Mutating a minibinder against an Asgard nucleotidyltransferase domain protein

The target was a nucleotidyltransferase domain-containing protein from the Asgard group.

Target sequence: MIDLKAIEKIAHDFALKLVYLFGSKAKDINTPVSDIDIAVFIDNYEHQDLRQVFLDLIFEFSQLFKSDKIDLLILNEAPITIQFKVISEGKPLFQVNPEYRADYEEKVVKLYLDFKKIEDDYYETMHKRILGAASK

Starting binder sequence: SLEELIEEFEEYAKENGDYVEIEVEDYSLVIRIKFNGEEKEFRISSLSEDIIEELVEAFRERFEELR

Backbone model:
Amino acid sequence: MIDLKAIEKIAHDFALKLVYLFGSKAKDINTPVSDIDIAVFIDNYEHQDLRQVFLDLIFEFSQLFKSDKIDLLILNEAPITIQFKVISEGKPLFQVNPEYRADYEEKVVKLYLDFKKIEDDYYETMHKRILGAASK
Amino acid sequence: SLEELIEEFEEYAKENGDYVEIEVEDYSLVIRIKFNGEEKEFRISSLSEDIIEELVEAFRERFEELR
Repeated sequence: MIDLKAIEKIAHDFALKLVYLFGSKAKDINTPVSDIDIAVFIDNYEHQDLRQVFLDLIFEFSQLFKSDKIDLLILNEAPITIQFKVISEGKPLFQVNPEYRADYEEKVVKLYLDFKKIEDDYYETMHKRILGAASK
Repeated sequence: SLEELIEEFEEYAKENGDYVEIEVEDYSLVIRIKFNGEEKEFRISSLSEDIIEELVEAFRERFEELR
């Protein structure tokens, strides 16, 4: 059972805006050796003492989940494809407010769709170049 | 270099069956610790190289304080 009050305290102490559980634990697949995949979005990321925040934060999650295998993903700098995976497959454990999370997730979806459009256009152009070269 | 810093620290930390291993994989920092028969593996993902270097040094300092 996930202690949401304890997560709220961690989020306050470490200035987190969002916390997601993702990976196998988000799907309620419980194995004794499963990694705990946690994604966080940090308030004022560039102004934090990142050395203390990252090391102390992962220790706090290790104690909370009673797990010696914690994967911490920093959403602030993550590729858009990874952010999309987290919001699509993950379980939100904390949000500063519902509007913040909704706005964040909407932005991620929009950026992801723009990325997919660019990627699709690139592959279509590449196919045209290959076909054009072969017909010469 | 970051690789040299990591190698130096890992050799310093190594003891009879205990160890600290630090690995950098695709903008991720992985820290593996074996101490008193307990194994821990921490991974922090989506980090810049500058932040990874800072974290390795900070972990080295904290580990030395605990010994």

All structures and binding effects described here were predicted by computer, and none was measured in a laboratory.

The first candidate combined S45A, L47A, E54T and F59M. Binder S45, on the third strand, made backbone hydrogen bonds with target L72 and I74 and touched L73. Binder L47, in the following loop, lay against target F54. On the second helix, E54 met target R51, and F59 grazed target L55. The mutations probably left the binder holding far less tightly than the starting design, which remained the reference for comparison. No reliable pose emerged, though shortening L47 may have removed a useful hydrophobic contact.

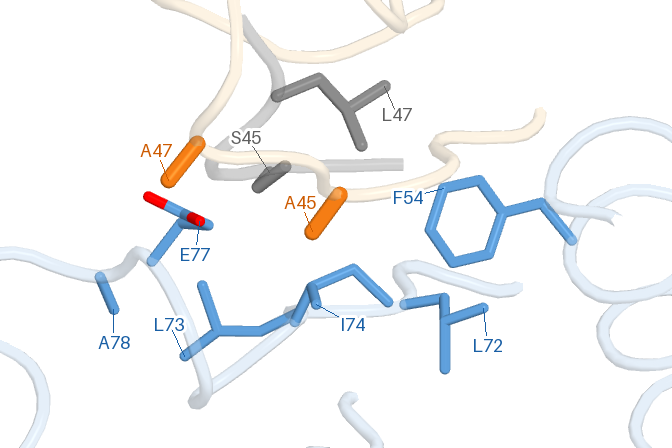
S45A and L47A overlaid on the earlier pose near target F54, L72 and I74, with old side chains gray, new ones orange and target residues blue. Throughout, dashed lines are the polar contacts of just the one model drawn; only those that persist from model to model count as bonds in the text.

Next came S45R, S48P and I51L. Binder S45 paired with the target's strand, S48 in the loop had no lasting contact, and I51 in the second helix touched target L50 and F54. This form was predicted to perform better and became the reference. R45 kept the backbone pairing, reached target F22 and formed salt bridges with target D37 and D71. P48 met target Y45 and E77, while L51 retained only L50. A long, positive side chain plausibly suited the acidic patch, although proline may also have helped.

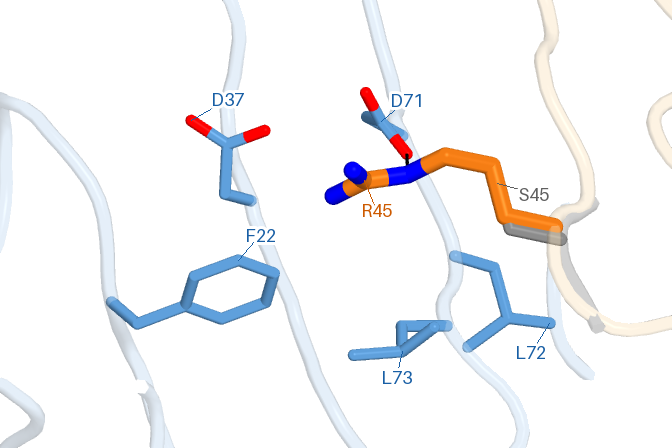
S45R beside target F22, D37, D71 and L73.

The third candidate carried E38R, E54D and F63L. Binder E54 rested on target R51, while E38 on the third strand and F63 on the second helix had no regular partner on the target. The predicted hold was much weaker. With no dependable pose, contacts could not explain the drop.

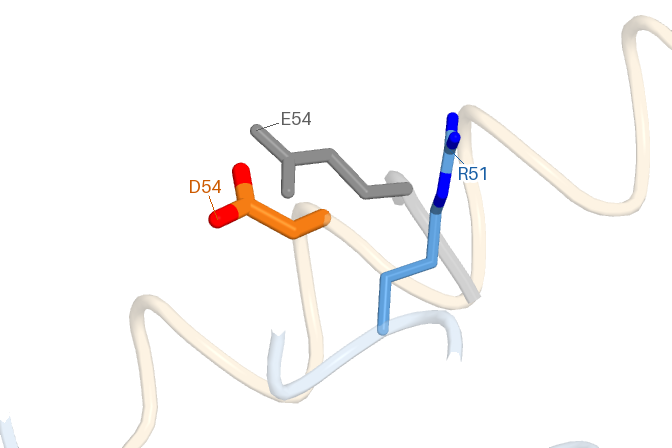
E54D overlaid on the earlier pose beside target R51.

K40L, E41Q and F59L followed. Binder K40 formed a salt bridge with target D68. Binder E41 paired its backbone with target D68 and I70, but lay near the like-charged target D35. Binder F59 touched target L55, I58 and F59. Binding was expected to be weaker than the reference's. Q41 kept the pairing without the repulsion, but L40 could not form the salt bridge and L59 reached only target L55. Those losses apparently outweighed any relief.

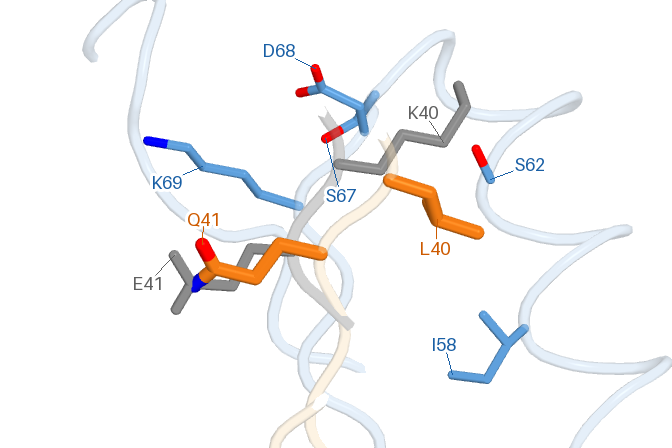
E41Q and K40L near target S62, D68 and K69.

Another candidate joined E39L, R43I, E54F and R62I. Binder E39 brushed target D68, and E54 met target R51. Binder R43, in the paired strand, made a salt bridge with target D71, while R62, on the second helix, made one with target D56 and lay against target L55 and F59. This set probably loosened binding greatly, and it gave no trustworthy pose. Exchanging charged partners for hydrophobic residues may have left the target's aspartates uncompensated.

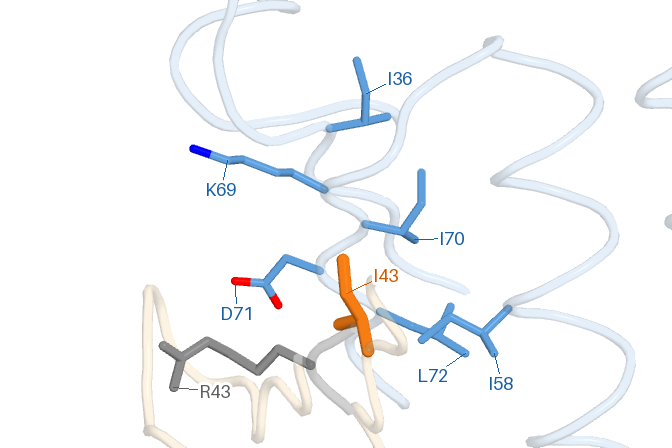
R43I overlaid on the earlier pose near target I70, D71 and L72.

K40N, E41W, F42V and A58Y came together. Binder K40 and E41 held the strand beside target D68, F42 nestled against target I58, F59, S62 and I70, and helical A58 faced target R51. This form was predicted to perform far worse. Its placement was uncertain, but lost charge at 40, reduced bulk at 42 and crowding at 58 were all possible causes.

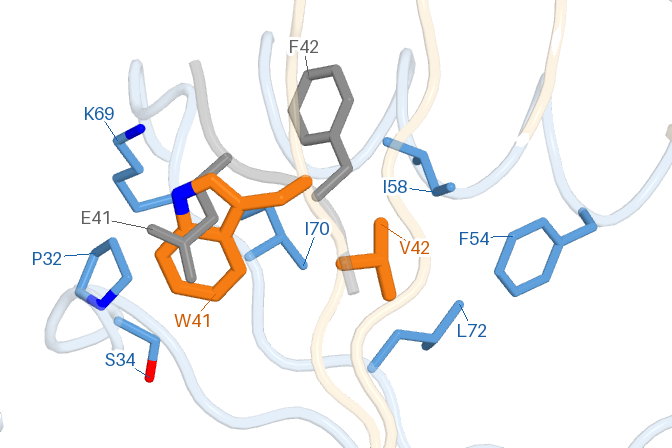
E41W and F42V near target I58, K69 and I70.

The next mutations were E25G, E38R, K40R and I44V. Binder E25, in a loop, and E38 had no lasting target contact. K40 bridged to target D68, and I44, on the same strand, touched target I58 and I74. The modelled hold was stronger, making this the reference. R38 and R40 both formed salt bridges with target D68, and R40 also hydrogen-bonded to target S62. V44 kept its predecessor's partners, and G25 made no contact. Extra positive charge around target D68 was a likely benefit, and E38R now looked less likely to have caused the third candidate's drop.

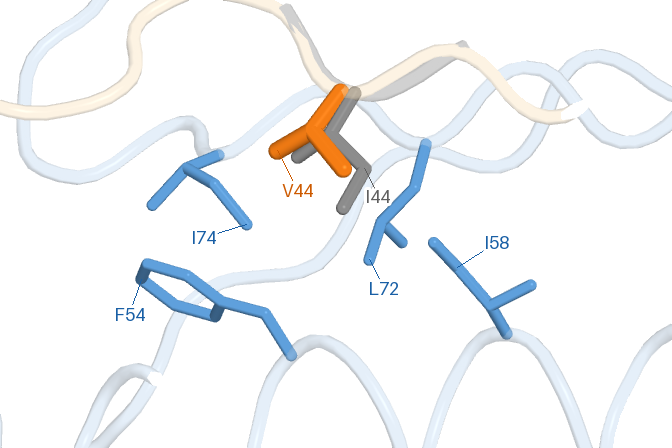
I44V among target F54, I58, L72 and I74.

S46G, E54D and R60H were then combined. Binder S46, just past the strand, touched target E77 and A78, E54 met target R51, and helical R60 had no regular partner. Binding was expected to be stronger, and all three mutations were carried forward. G46 only skimmed target Y45, L73 and I74, D54 stayed against target R51, and H60 made no contact. The contacts did not explain the gain, though glycine may have eased the turn out of the strand.

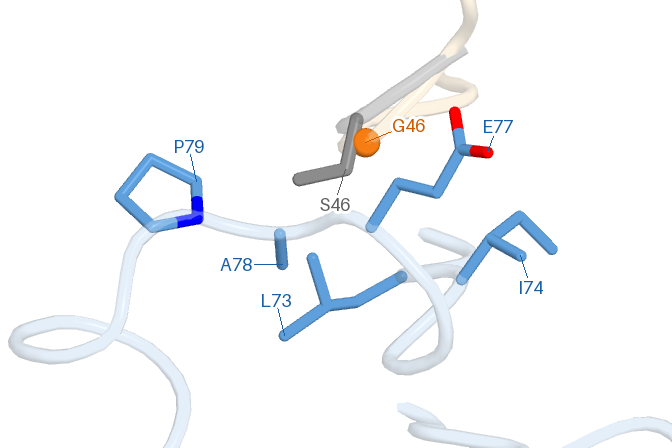
S46G near target L73, I74, E77 and A78.

The ninth candidate held Y27M, R40L and D54N. Binder Y27, in a loop, had no steady contact, R40 engaged target S62 and D68, and D54 lay against target R51. The mutations probably left binding much looser. M27 reached target E77, and N54 still touched target R51, though without an opposite charge. L40 lost both the hydrogen bond and the salt bridge, again suggesting that leucine was a poor match for this polar spot.

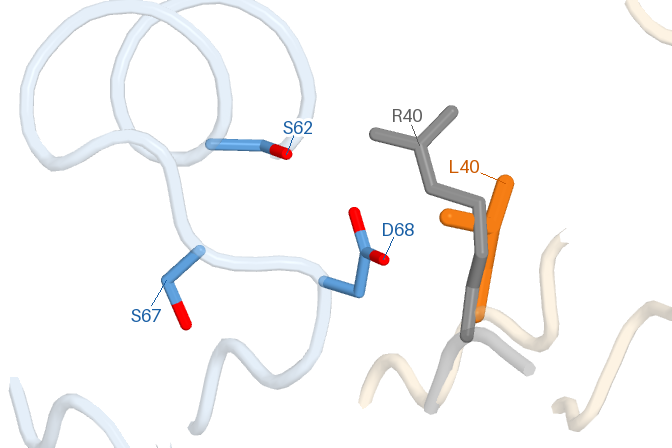
R40L beside target S62, S67 and D68.

G46M, P48V, R62L and E65F came next. In the binder's loop, G46 skimmed the target and P48 touched target Y45. On the helix, R62 hydrogen-bonded to target Q52 and bridged to D56, while E65 grazed target F59. This form was computed to perform far worse, with no credible pose. The loop may have lost a favorable shape, and leucine could not supply arginine's polar bonds.

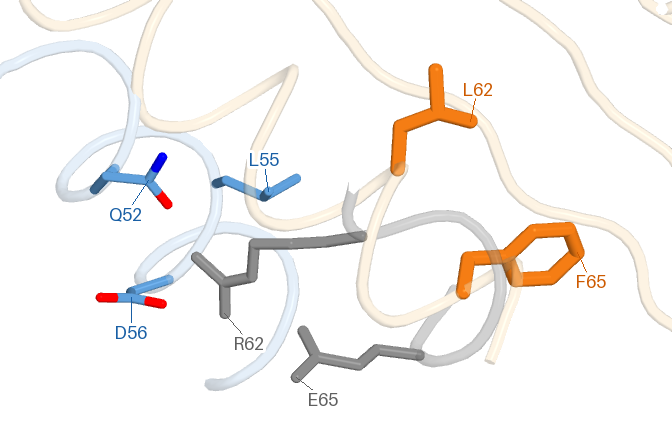
R62L and E65F overlaid on the earlier pose near target Q52, L55 and D56.

R45K, E57K and F59Y followed. Binder R45 lay against target F22 and L73 and bridged to D71. Binder E57 brushed target R51, and F59 touched target L55 and I58. The predicted hold was weaker. K45 preserved the salt bridge and backbone pairing but missed target F22, K57 had no steady contact, and Y59 lost target I58. Charge alone may not have replaced arginine's broad, flat tip, though the helix mutations could equally have been responsible.

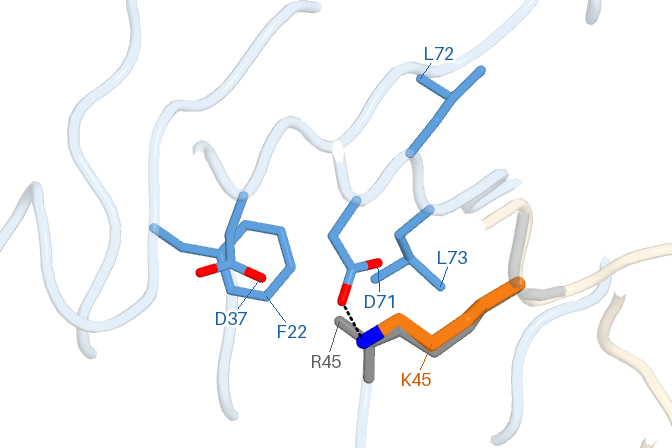
R45K near target F22, D37, D71 and L73.

The twelfth candidate combined R38Y, E39K and E65S. Binder R38 formed a salt bridge with target D68, E39 grazed that aspartate, and E65 grazed target F59. Binding was expected to be far weaker than the reference's. Y38 and S65 made no lasting contact, and K39 still only brushed target D68. Moving the positive charge along by one residue apparently did not compensate, perhaps because neighboring side chains on a strand point opposite ways.

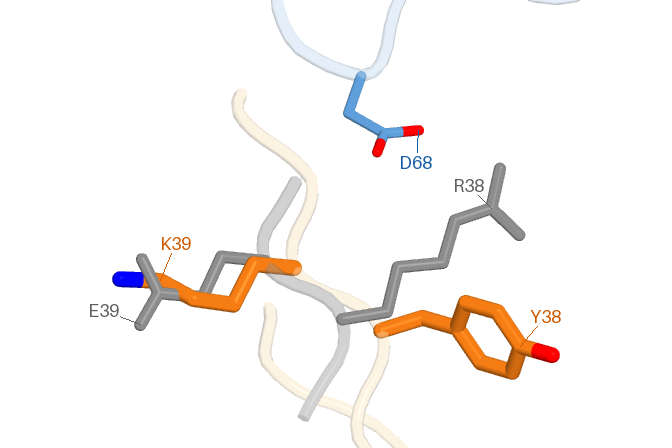
R38Y and E39K near target D68.

R38H, A58S and R62A were tried together. Binder R38 bridged to target D68, A58 sat against target R51, and R62 engaged target Q52, L55 and D56. This set probably weakened binding greatly. No convincing pose was found, plausibly because both the strand and the helix had given up an arginine facing an aspartate.

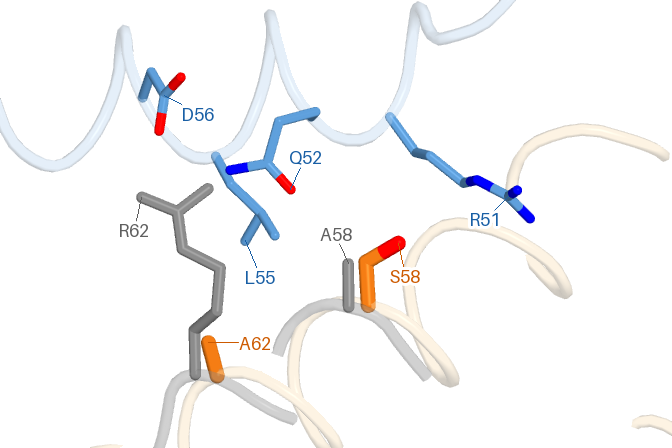
A58S and R62A near target R51, Q52, L55 and D56.

Then came F42M, L47E, F59R and E65I. Binder F42 touched target I58 and I70, L47 touched target F54, F59 touched target L55 and I58, and E65 skimmed target F59. This form was predicted to perform far worse and could not be placed reliably. Charges at 47 and 59 would have faced hydrophobic side chains, where shedding their surrounding water is costly.

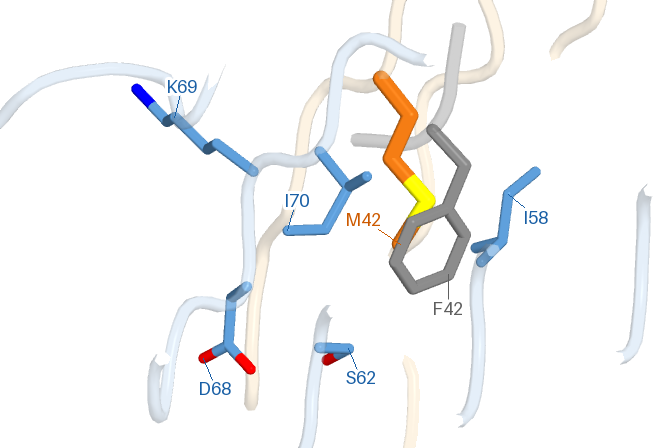
F42M overlaid on the earlier pose near target I58, S62 and I70.

The fifteenth candidate carried G46I, F59Y and R62L. Binder G46 lay lightly against target Y45, L73 and I74, F59 met target L55 and I58, and R62 bonded to target Q52 and D56. The modelled hold was much weaker, and the pose was uncertain. As in the tenth candidate, bulk at 46 accompanied leucine at 62, so their effects could not be separated.

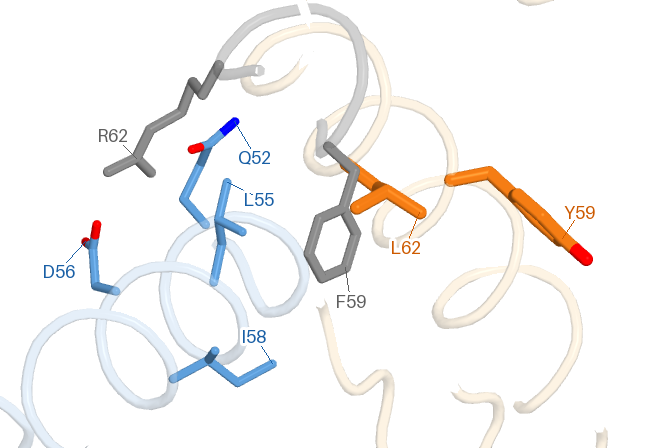
F59Y and R62L overlaid on the earlier pose near target Q52, L55, D56 and I58.

Y19F, I31V and K34E altered the binder's first and second strands, where none of the old residues had a steady target contact. Binding was expected to be stronger, and this candidate became the reference. The new residues made no lasting contact either. Binder L55 gained a contact with target L55, while binder F42 lost target I70. Any benefit was presumably indirect, perhaps through the binder's own fold.

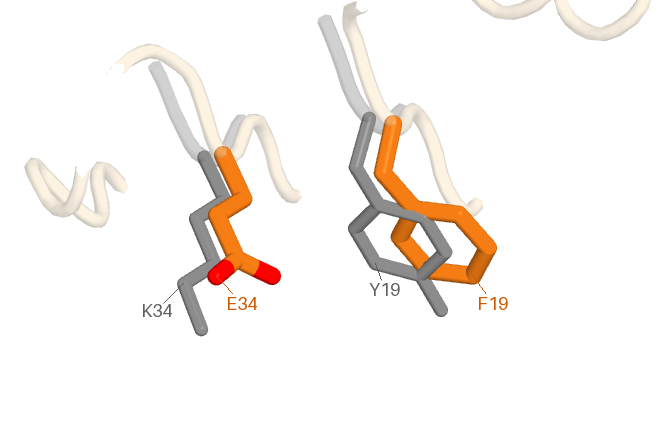
Y19F and K34E, with no target residue close enough to be drawn.

K14A, D26E and L66E followed. Binder K14, in the first helix, and D26, in a loop, had no regular partners, whereas L66, at the end of the second helix, leaned on target F59. These mutations probably left binding about as tight, and the reference was retained. E66 only grazed target F59, and binder R40 lost its bonds to target S62 and D68. Meanwhile binder F42, V44 and L51 gained hydrophobic contacts, which may have offset the losses.

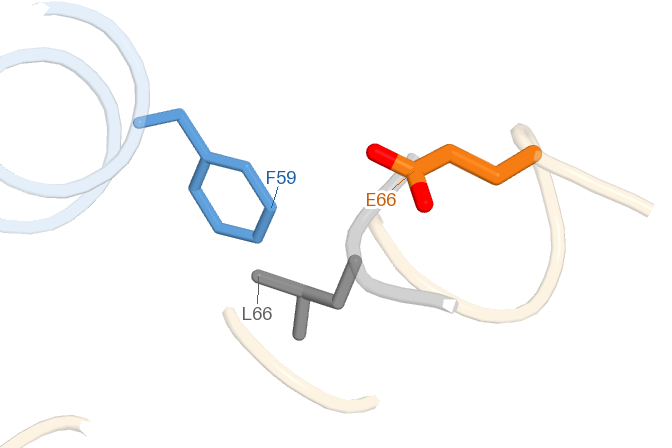
L66E beside target F59, with the old binder overlaid on the new pose.

R40I, F42E and R43K all fell on the paired strand. Binder R40 bonded to target S62 and D68, F42 rested on target I58, and R43 bridged to target D71. This form was predicted to perform far worse. K43 kept arginine's contacts, but I40 lost the polar bonds. E42 hydrogen-bonded to the backbone of target I70, yet put a charge against hydrophobic I58. Positions 40 and 42 were therefore the likelier causes.

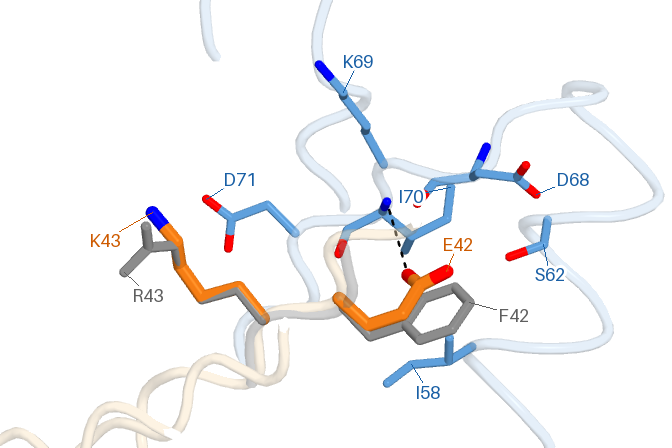
R43K and F42E near target I58, I70 and D71.

E39D, F59Y and R62Q made up the next candidate. Binder E39 brushed target D68, F59 touched target L55, and R62 engaged target Q52, L55, D56 and F59. The predicted hold was much weaker. D39 and Y59 kept their predecessors' contacts, but Q62 retained only target L55, and a new salt bridge between binder E61 and target R51 did not make up the difference. The result suggested that position 62 needed arginine's charge and reach, although it was never mutated alone.

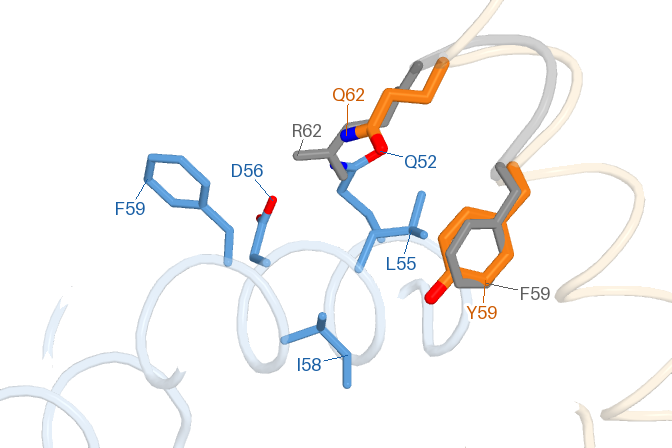
R62Q and F59Y near target Q52, L55, D56 and F59.

The best design overall was the sixteenth candidate, with a confidently modelled interface and far better predicted binding than the start. It carried Y19F, E25G, I31V, K34E, E38R, K40R, I44V, S45R, S46G, S48P, I51L, E54D and R60H.

Final binder sequence: SLEELIEEFEEYAKENGDFVEIEVGDYSLVVRIEFNGREREFRVRGLPEDLIEDLVEAFHERFEELR

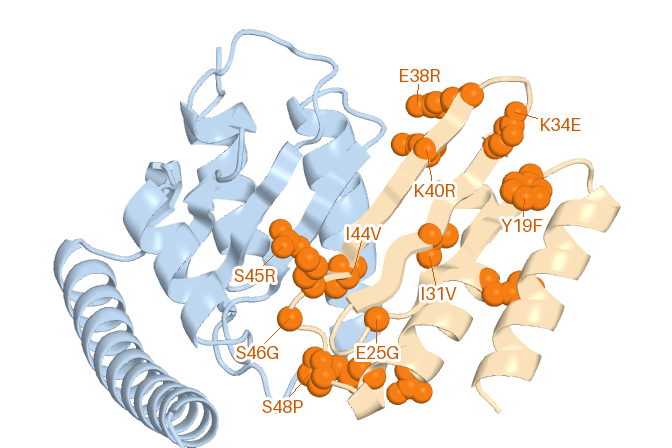
The whole final complex, with the target pale blue, the binder pale orange and side chains that differ from the start as orange spheres.

Because mutations always came in groups, the preferences at single positions remained inferences. The predictions favored a binder strand whose backbone at 41, 43 and 45 paired with target D68, I70, L72 and I74. They favored positive side chains facing the target's aspartates: arginine at 38 and 40 for D68, at 43 and 45 for D71, and at 62 for D56. Arginine also offered reach to target S62, F22 and Q52.

Alongside these charges, the predictions favored hydrophobic residues against the target's helix, with binder F42 on target I58, binder L47 on target F54, binder L51 on target L50, and binder L55 and F59 on target L55. Small A58 facing target R51 and a loop containing G46 and P48 completed the preferred surface. The changes to avoid, on these predictions, were neutral replacements at 38, 40 and 62, charges at 42, 47 and 59, and bulk at 46. Even leucine or tyrosine in place of binder F59 appeared only in candidates predicted to bind less well.